# Designing a minibinder for an anti-sigma factor antagonist

The target is an anti-sigma factor antagonist from Saccharopolyspora.

Target sequence: MVVRVGGDLDCRTAPDLQELLTTRLSSMADTVVLDLSGLQFIGVAGLEVLVRARRQAGSRGIGLRLVGGEARCLRRALLAADLTDSFPCCATLQEALATVSGRTRELRAVG

Starting binder: MKEKIKEIIKKILKSDAEFELLGEKYSEEDDIRYFFFLPYDGGKRKLLELQLNNKDELIKHIIME

All structures and binding outcomes described here are computed, not measured.

## Round 1: G42K

What happens when G42K puts a positive charge in a binder loop?

The substitution is predicted to be neutral. Neither glycine nor lysine keeps up any contact with the target, and the starting binder remains the working design.

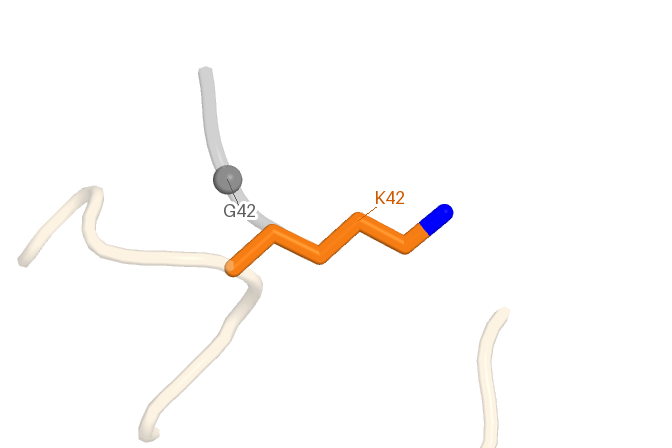
G42K, with no target residue near enough to draw; close-ups show old side chains in gray, new ones in orange and target residues in blue. Only one of the repeated predictions is pictured each time, with dashes for its possible hydrogen bonds; the text goes by what most predictions agree on, which may be fewer bonds.

## Round 2: K4I

Does K4I, trading charge for a hydrophobic side chain in the binder's first helix, matter?

The score is about level, so K4 stays. Neither side chain engages the target from this position.

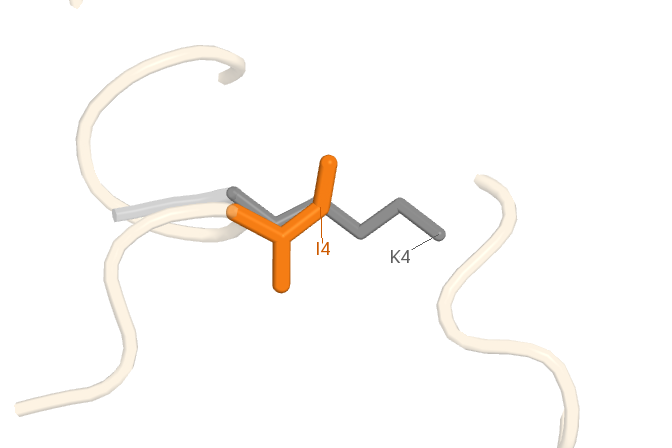
K4I, with no target residue close enough to show.

## Round 3: K14G

What does K14G do by removing a side chain from a binder loop?

Predicted binding is essentially unchanged. The lysine has no lasting target contact to lose, and glycine adds none. The working design keeps K14.

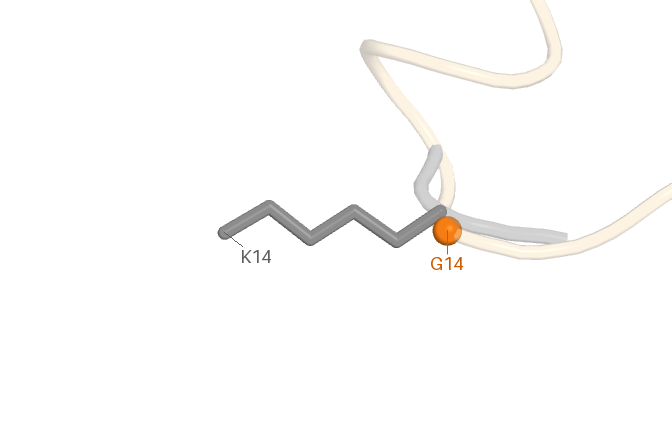
K14G, with no target residue in drawing range.

## Round 4: L22M/E24D/M64A

How does L22M/E24D/M64A, in the binder's first and fourth strands, fare?

It is predicted to be deleterious and is dropped. Binder L22 originally rests on target A80, E24 grazes target F41, and M64 covers target V44, L47 and E48. The variant cannot be placed reliably. Alanine may leave a largely hydrophobic patch uncovered, but its effect cannot be separated from the others.

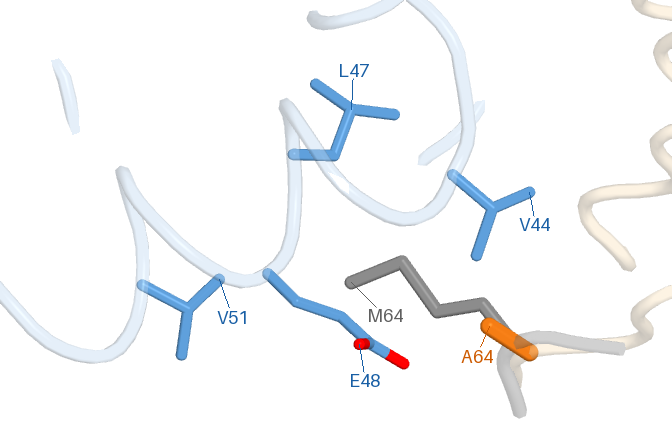
M64A beside target V44, L47, E48 and V51.

## Round 5: L22E/L47V/E49V

What follows from L22E/L47V/E49V, in the binder's first and third strands?

The set is predicted to destabilize the complex. In the working design, which stands, L22 meets target A80, binder L47 meets target A80 and A81, and E49 lies against target V44 and hydrogen-bonds to its backbone. The variant's position is uncertain. Valine's side chain cannot make that bond, and glutamate is a poor partner for alanine, so either could contribute.

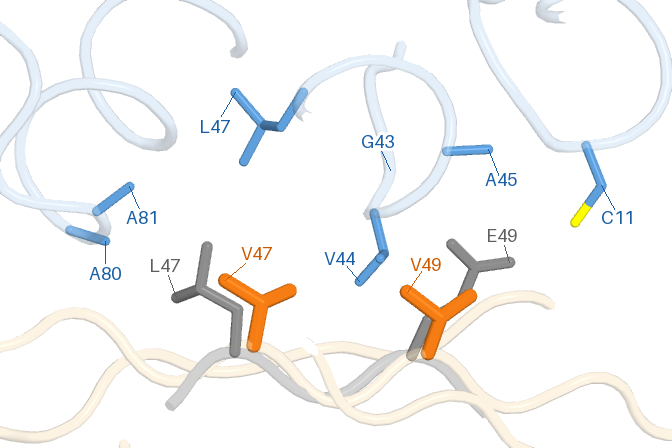
L47V/E49V overlaid on the earlier pose, near target V44, L47, A80 and A81.

## Round 6: E24Q/K25L/F36Y

E24Q/K25L/F36Y removes charges from the binder's first strand and adds a hydroxyl to its second. What results?

The variant is inferior by the score and is set aside. Beforehand, binder E24 skims target F41, K25 forms salt bridges with target D8 and D10, and F36 lies across target F41 through V44 and L47. No dependable arrangement emerges afterward. Lost charge pairing or a crowded hydroxyl could be responsible.

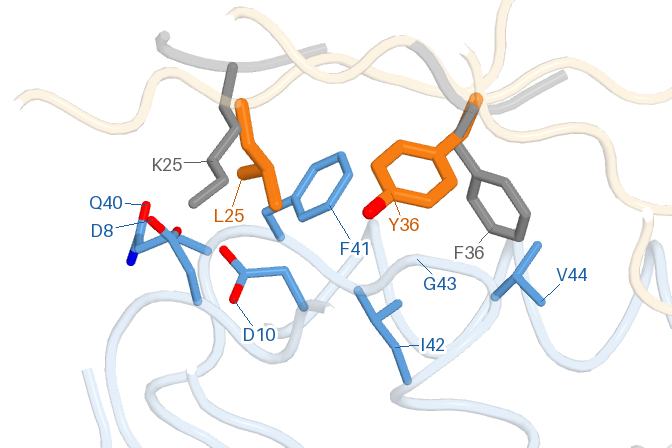
F36Y/K25L overlaid on the earlier pose, near target D8, D10, F41 and V44.

## Round 7: S27D

What does S27D achieve by adding an acid to the binder's first strand?

It is predicted to be neutral and is not adopted. Serine only brushes target R12, whereas aspartate forms a salt bridge with it; meanwhile binder R45 loses contact with target A81. The new charge pair may gain little over interacting with water.

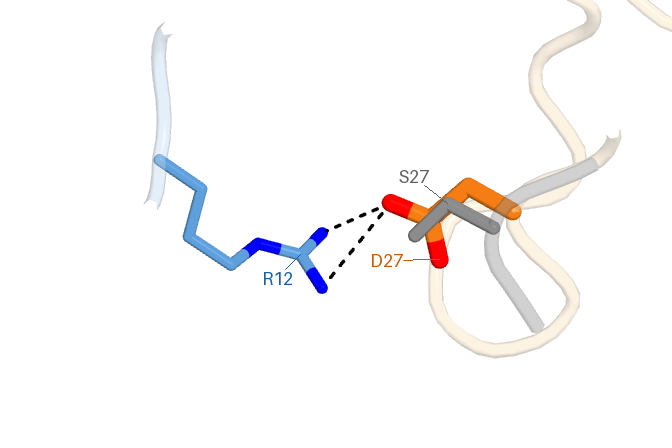
S27D beside target R12.

## Round 8: E20W/L22E/G23Y

How does the binder's first strand respond to E20W/L22E/G23Y?

The combination is predicted to diminish binding and is discarded. Binder E20 originally pairs with target R76, L22 contacts target A80, and G23 lightly touches target F41. The variant has no trustworthy placement. Losing the salt bridge, adding bulk and charging position 22, as in round 5, are all possible causes.

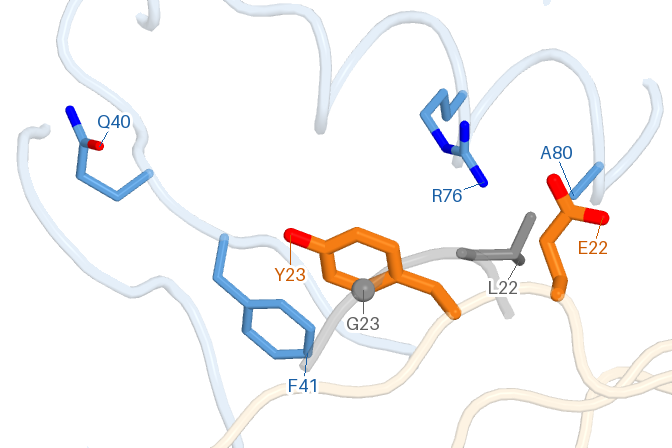
L22E/G23Y with target Q40, F41, R76 and A80.

## Round 9: F36L

What happens when F36L replaces an aromatic ring in the binder's second strand with leucine?

The substitution is predicted to boost binding greatly, and it enters the working design. Phenylalanine contacts target F41, I42, G43, V44 and L47, while leucine keeps only F41 and I42.

The first strand's contacts change too. Binder E20 gains a salt bridge with target R72, and L22 moves from target A80 to R76 and A77. Binder L21 loses its backbone hydrogen bond to target R76, and K25 no longer presses against target D10. The smaller side chain may let the sheet settle more comfortably, a reminder that a residue with many contacts need not be the best fit.

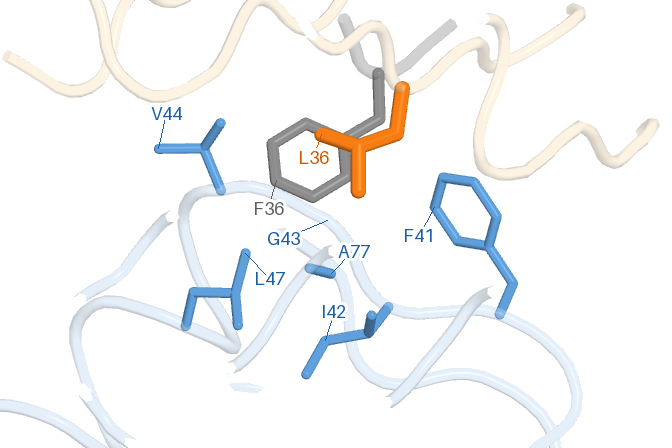
F36L among target F41, I42, G43, V44, L47 and A77.

## Round 10: K4I/I62L

What comes of K4I/I62L, in the binder's first helix and fourth strand?

The pair is predicted to be beneficial, and both are carried forward. Position 4 still does not engage the target, and leucine 62 meets target V44 as isoleucine does. Binder K46 loses contact with target A80, and M64 with target V44. These contacts do not explain the gain. Round 2 makes I62L the likelier source, though it is not tested alone.

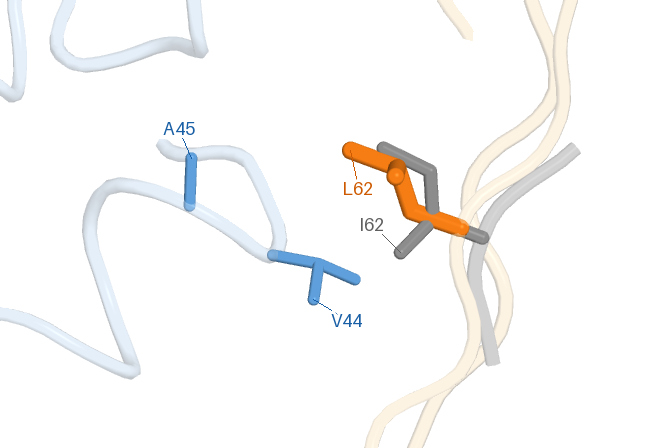
I62L beside target V44 and A45.

## Round 11: L22V/S27D/P39V

How does L22V/S27D/P39V, in the binder's first two strands, compare?

It is predicted to stabilize the complex and becomes the working design. Binder V22 keeps leucine's contacts with target R76 and A77, adds A80, and makes a backbone hydrogen bond to R76. Binder D27 again bridges to target R12, while position 39 stays out of steady contact.

Elsewhere, binder L21 regains its backbone bond to target R76, L38 reaches target A80, and R45 bonds to the backbone of target L79. Binder K25 is no longer close to the like charge of target R12, although E20 loses its bridge to target R76 and M64 its contact with target A81. Valine favors strands and may help align the sheet, but no single substitution can be credited.

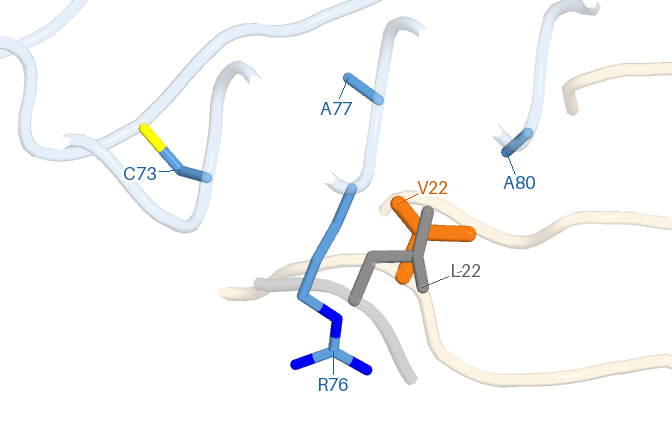
L22V with target C73, R76, A77 and A80.

## Round 12: L47I

Does L47I, which moves a side-chain branch in the binder's third strand, make a difference?

It is predicted to be deleterious, so leucine stays. Both isomers sit against target A80 and A81, and binder L36 gains contact with target G43. The contacts give no clear reason; branching nearer the backbone may fit less well over these small alanines.

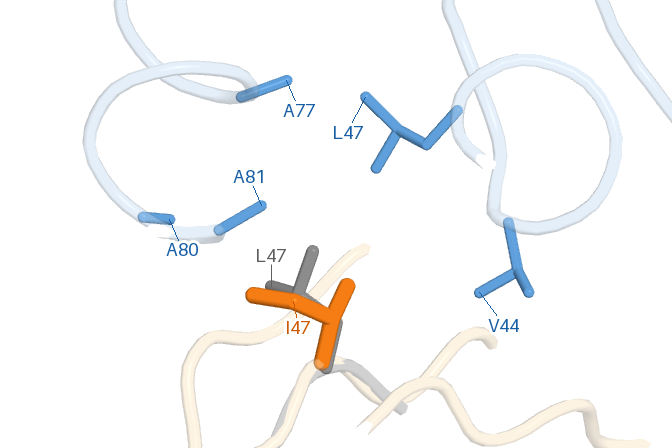
Binder L47I facing target V44, L47, A77, A80 and A81.

## Round 13: I12V/G42K/L47I

What is the effect of I12V/G42K/L47I, spread over a binder helix, loop and strand?

By the score it is inferior, and it is not kept. Binder positions 12 and 42 hold no target contact before or after. Binder I47 retains target A80 and A81, L36 gains target G43, and V22 loses target A80. Given round 12, L47I is the probable cause.

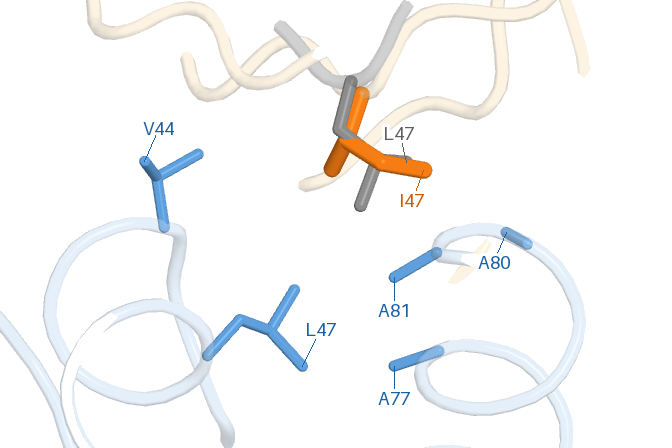
Binder L47I near target V44, L47, A77, A80 and A81.

## Round 14: I59V

What does I59V do by shortening a side chain in the binder's fourth strand?

The prediction is neutral, and I59 stays. Neither residue has a persistent partner on the target.

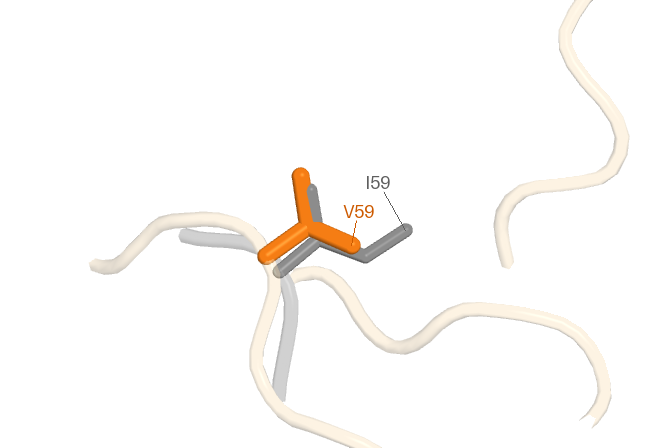
I59V, with no target residue near enough to appear.

## Round 15: G42K/E49D

How does G42K/E49D, in a binder loop and the third strand, turn out?

It is predicted to diminish binding and is dropped. Position 42 remains out of contact. Like glutamate, binder D49 touches target V44 and bonds to its backbone, but R45 loses its bond to target L79. Since G42K alone is neutral in round 1, E49D is the likelier cause: a shorter acid may hold its bond at a cost to the fit elsewhere.

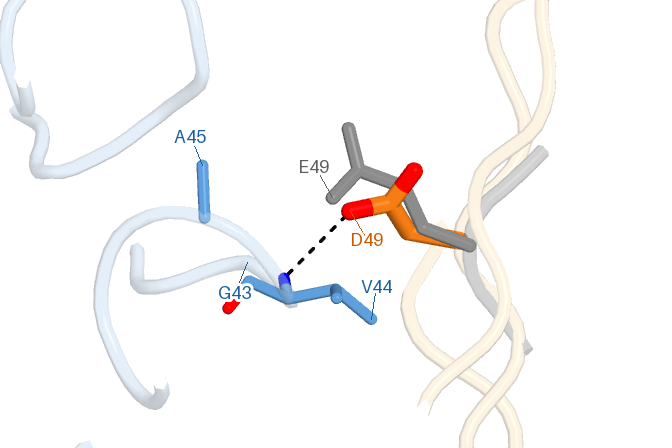
E49D beside target G43, V44 and A45.

## Round 16: K14G/L47I

What happens with K14G/L47I, in another binder loop and the third strand?

The pair is predicted to destabilize the complex, leaving the working design unchanged. Position 14 engages nothing on the target, binder I47 keeps target A80 and A81, and L36 again picks up target G43. The repeated pattern points to L47I.

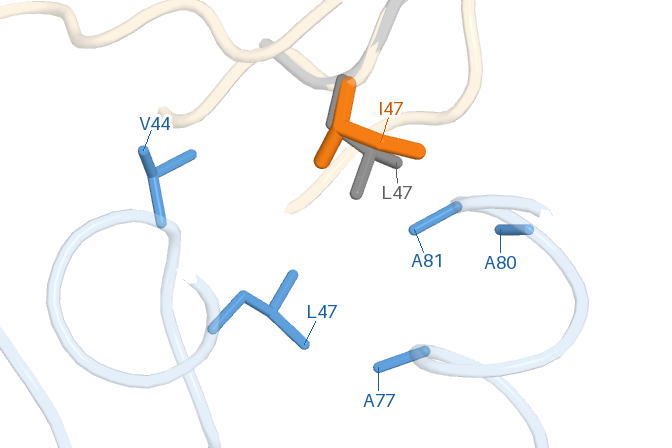
Binder L47I alongside target V44, L47, A77, A80 and A81.

## Round 17: L38W

What does L38W do by placing a large aromatic residue on the binder's second strand?

It is inferior by the score, so L38 is retained. Tryptophan meets target A80 as leucine does, but binder L47 loses target A81. The bulky ring may prop the sheet away from the target helix.

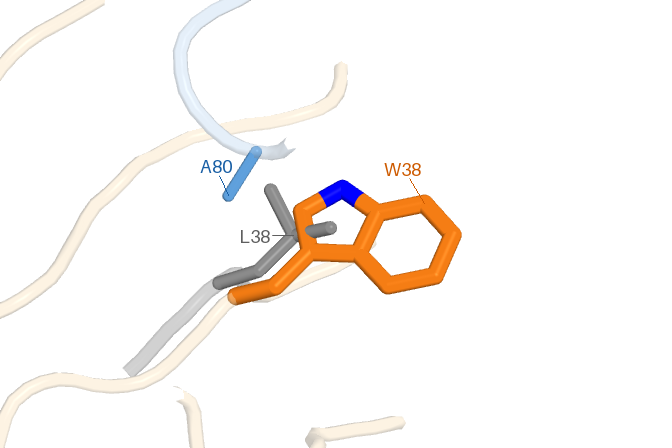
L38W beside target A80.

## Round 18: K25Y/L38I

How does K25Y/L38I, in the binder's first two strands, fare?

It is predicted to be strongly deleterious and is rejected. In the working design, K25 lies against target D8 and F41 and forms salt bridges with target D8 and D10, while L38 contacts target A80. The variant cannot be positioned with confidence. Tyrosine lacks the charge to pair with those acids, a plausible cause, though L38I may contribute.

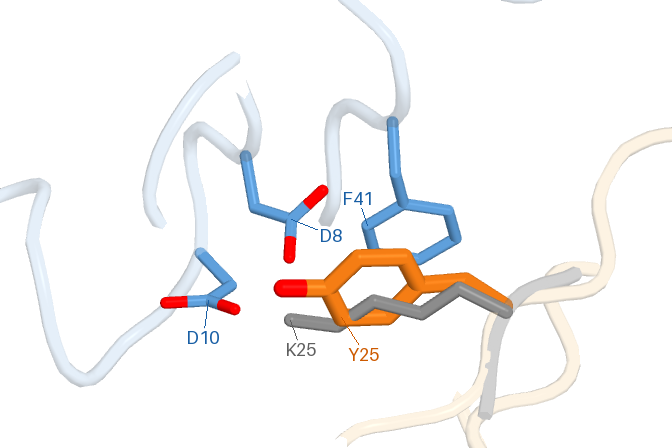
K25Y overlaid on the earlier pose, with target D8, D10 and F41.

## Round 19: E24D/E29L/D30E

What follows when E24D/E29L/D30E alters acids in the binder's first strand and the next loop?

Predicted binding is about the same, and the working design stands. Position 24 still grazes target F41, while positions 29 and 30 lose their salt bridges with target R12. Those bridges appear dispensable, perhaps because binder D27 also pairs with that arginine.

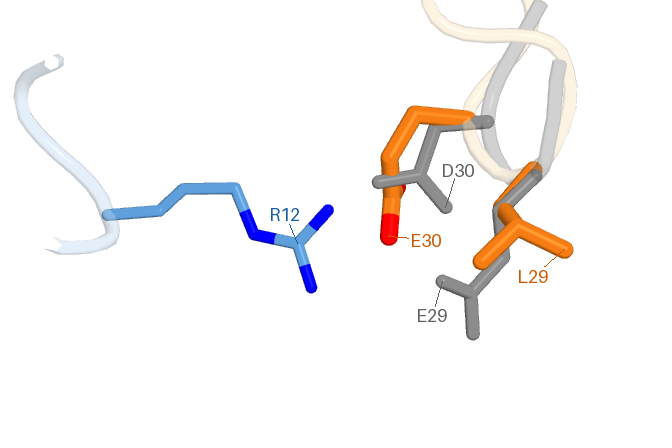
E29L/D30E near target R12.

## The final design

The best design comes from round 11, carries K4I/L22V/S27D/F36L/P39V/I62L, and is far superior to the start by the score, with a confidently predicted interface.

Final binder: MKEIIKEIIKKILKSDAEFELVGEKYDEEDDIRYFLFLVYDGGKRKLLELQLNNKDELIKHLIME

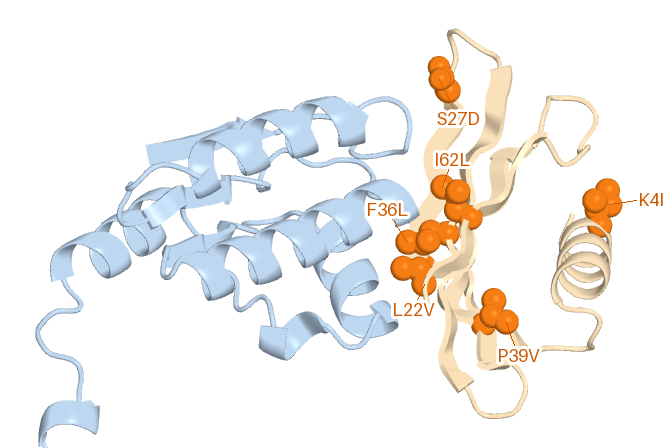
The final complex, with the target pale blue, the binder pale orange and side chains that differ from the start as orange spheres.

## What this target wants from a binder

The predictions favor a sheet with modest aliphatic side chains. Binder V22, L38 and L47 cover the target helix around A77, A80 and A81, while binder L62 and M64 cover target V44 and Y34 meets target F41. Leucine in place of phenylalanine at binder position 36 gives the clearest single gain.

Polar contacts frame this surface. The favored design has backbone bonds from L21 and V22 to target R76, a positive K25 beside target D8 and D10, R45 bonding to the backbone of target L79 and A80, and glutamate 49 reaching the backbone of target V44. Extra acids near target R12 seem to matter little.

The predictions argue against isoleucine at binder position 47, tryptophan at 38 and probably aspartate at 49. Less certainly, since these appear only in combinations, they also disfavor removing the charge at 25, placing an acid at 22 or truncating M64.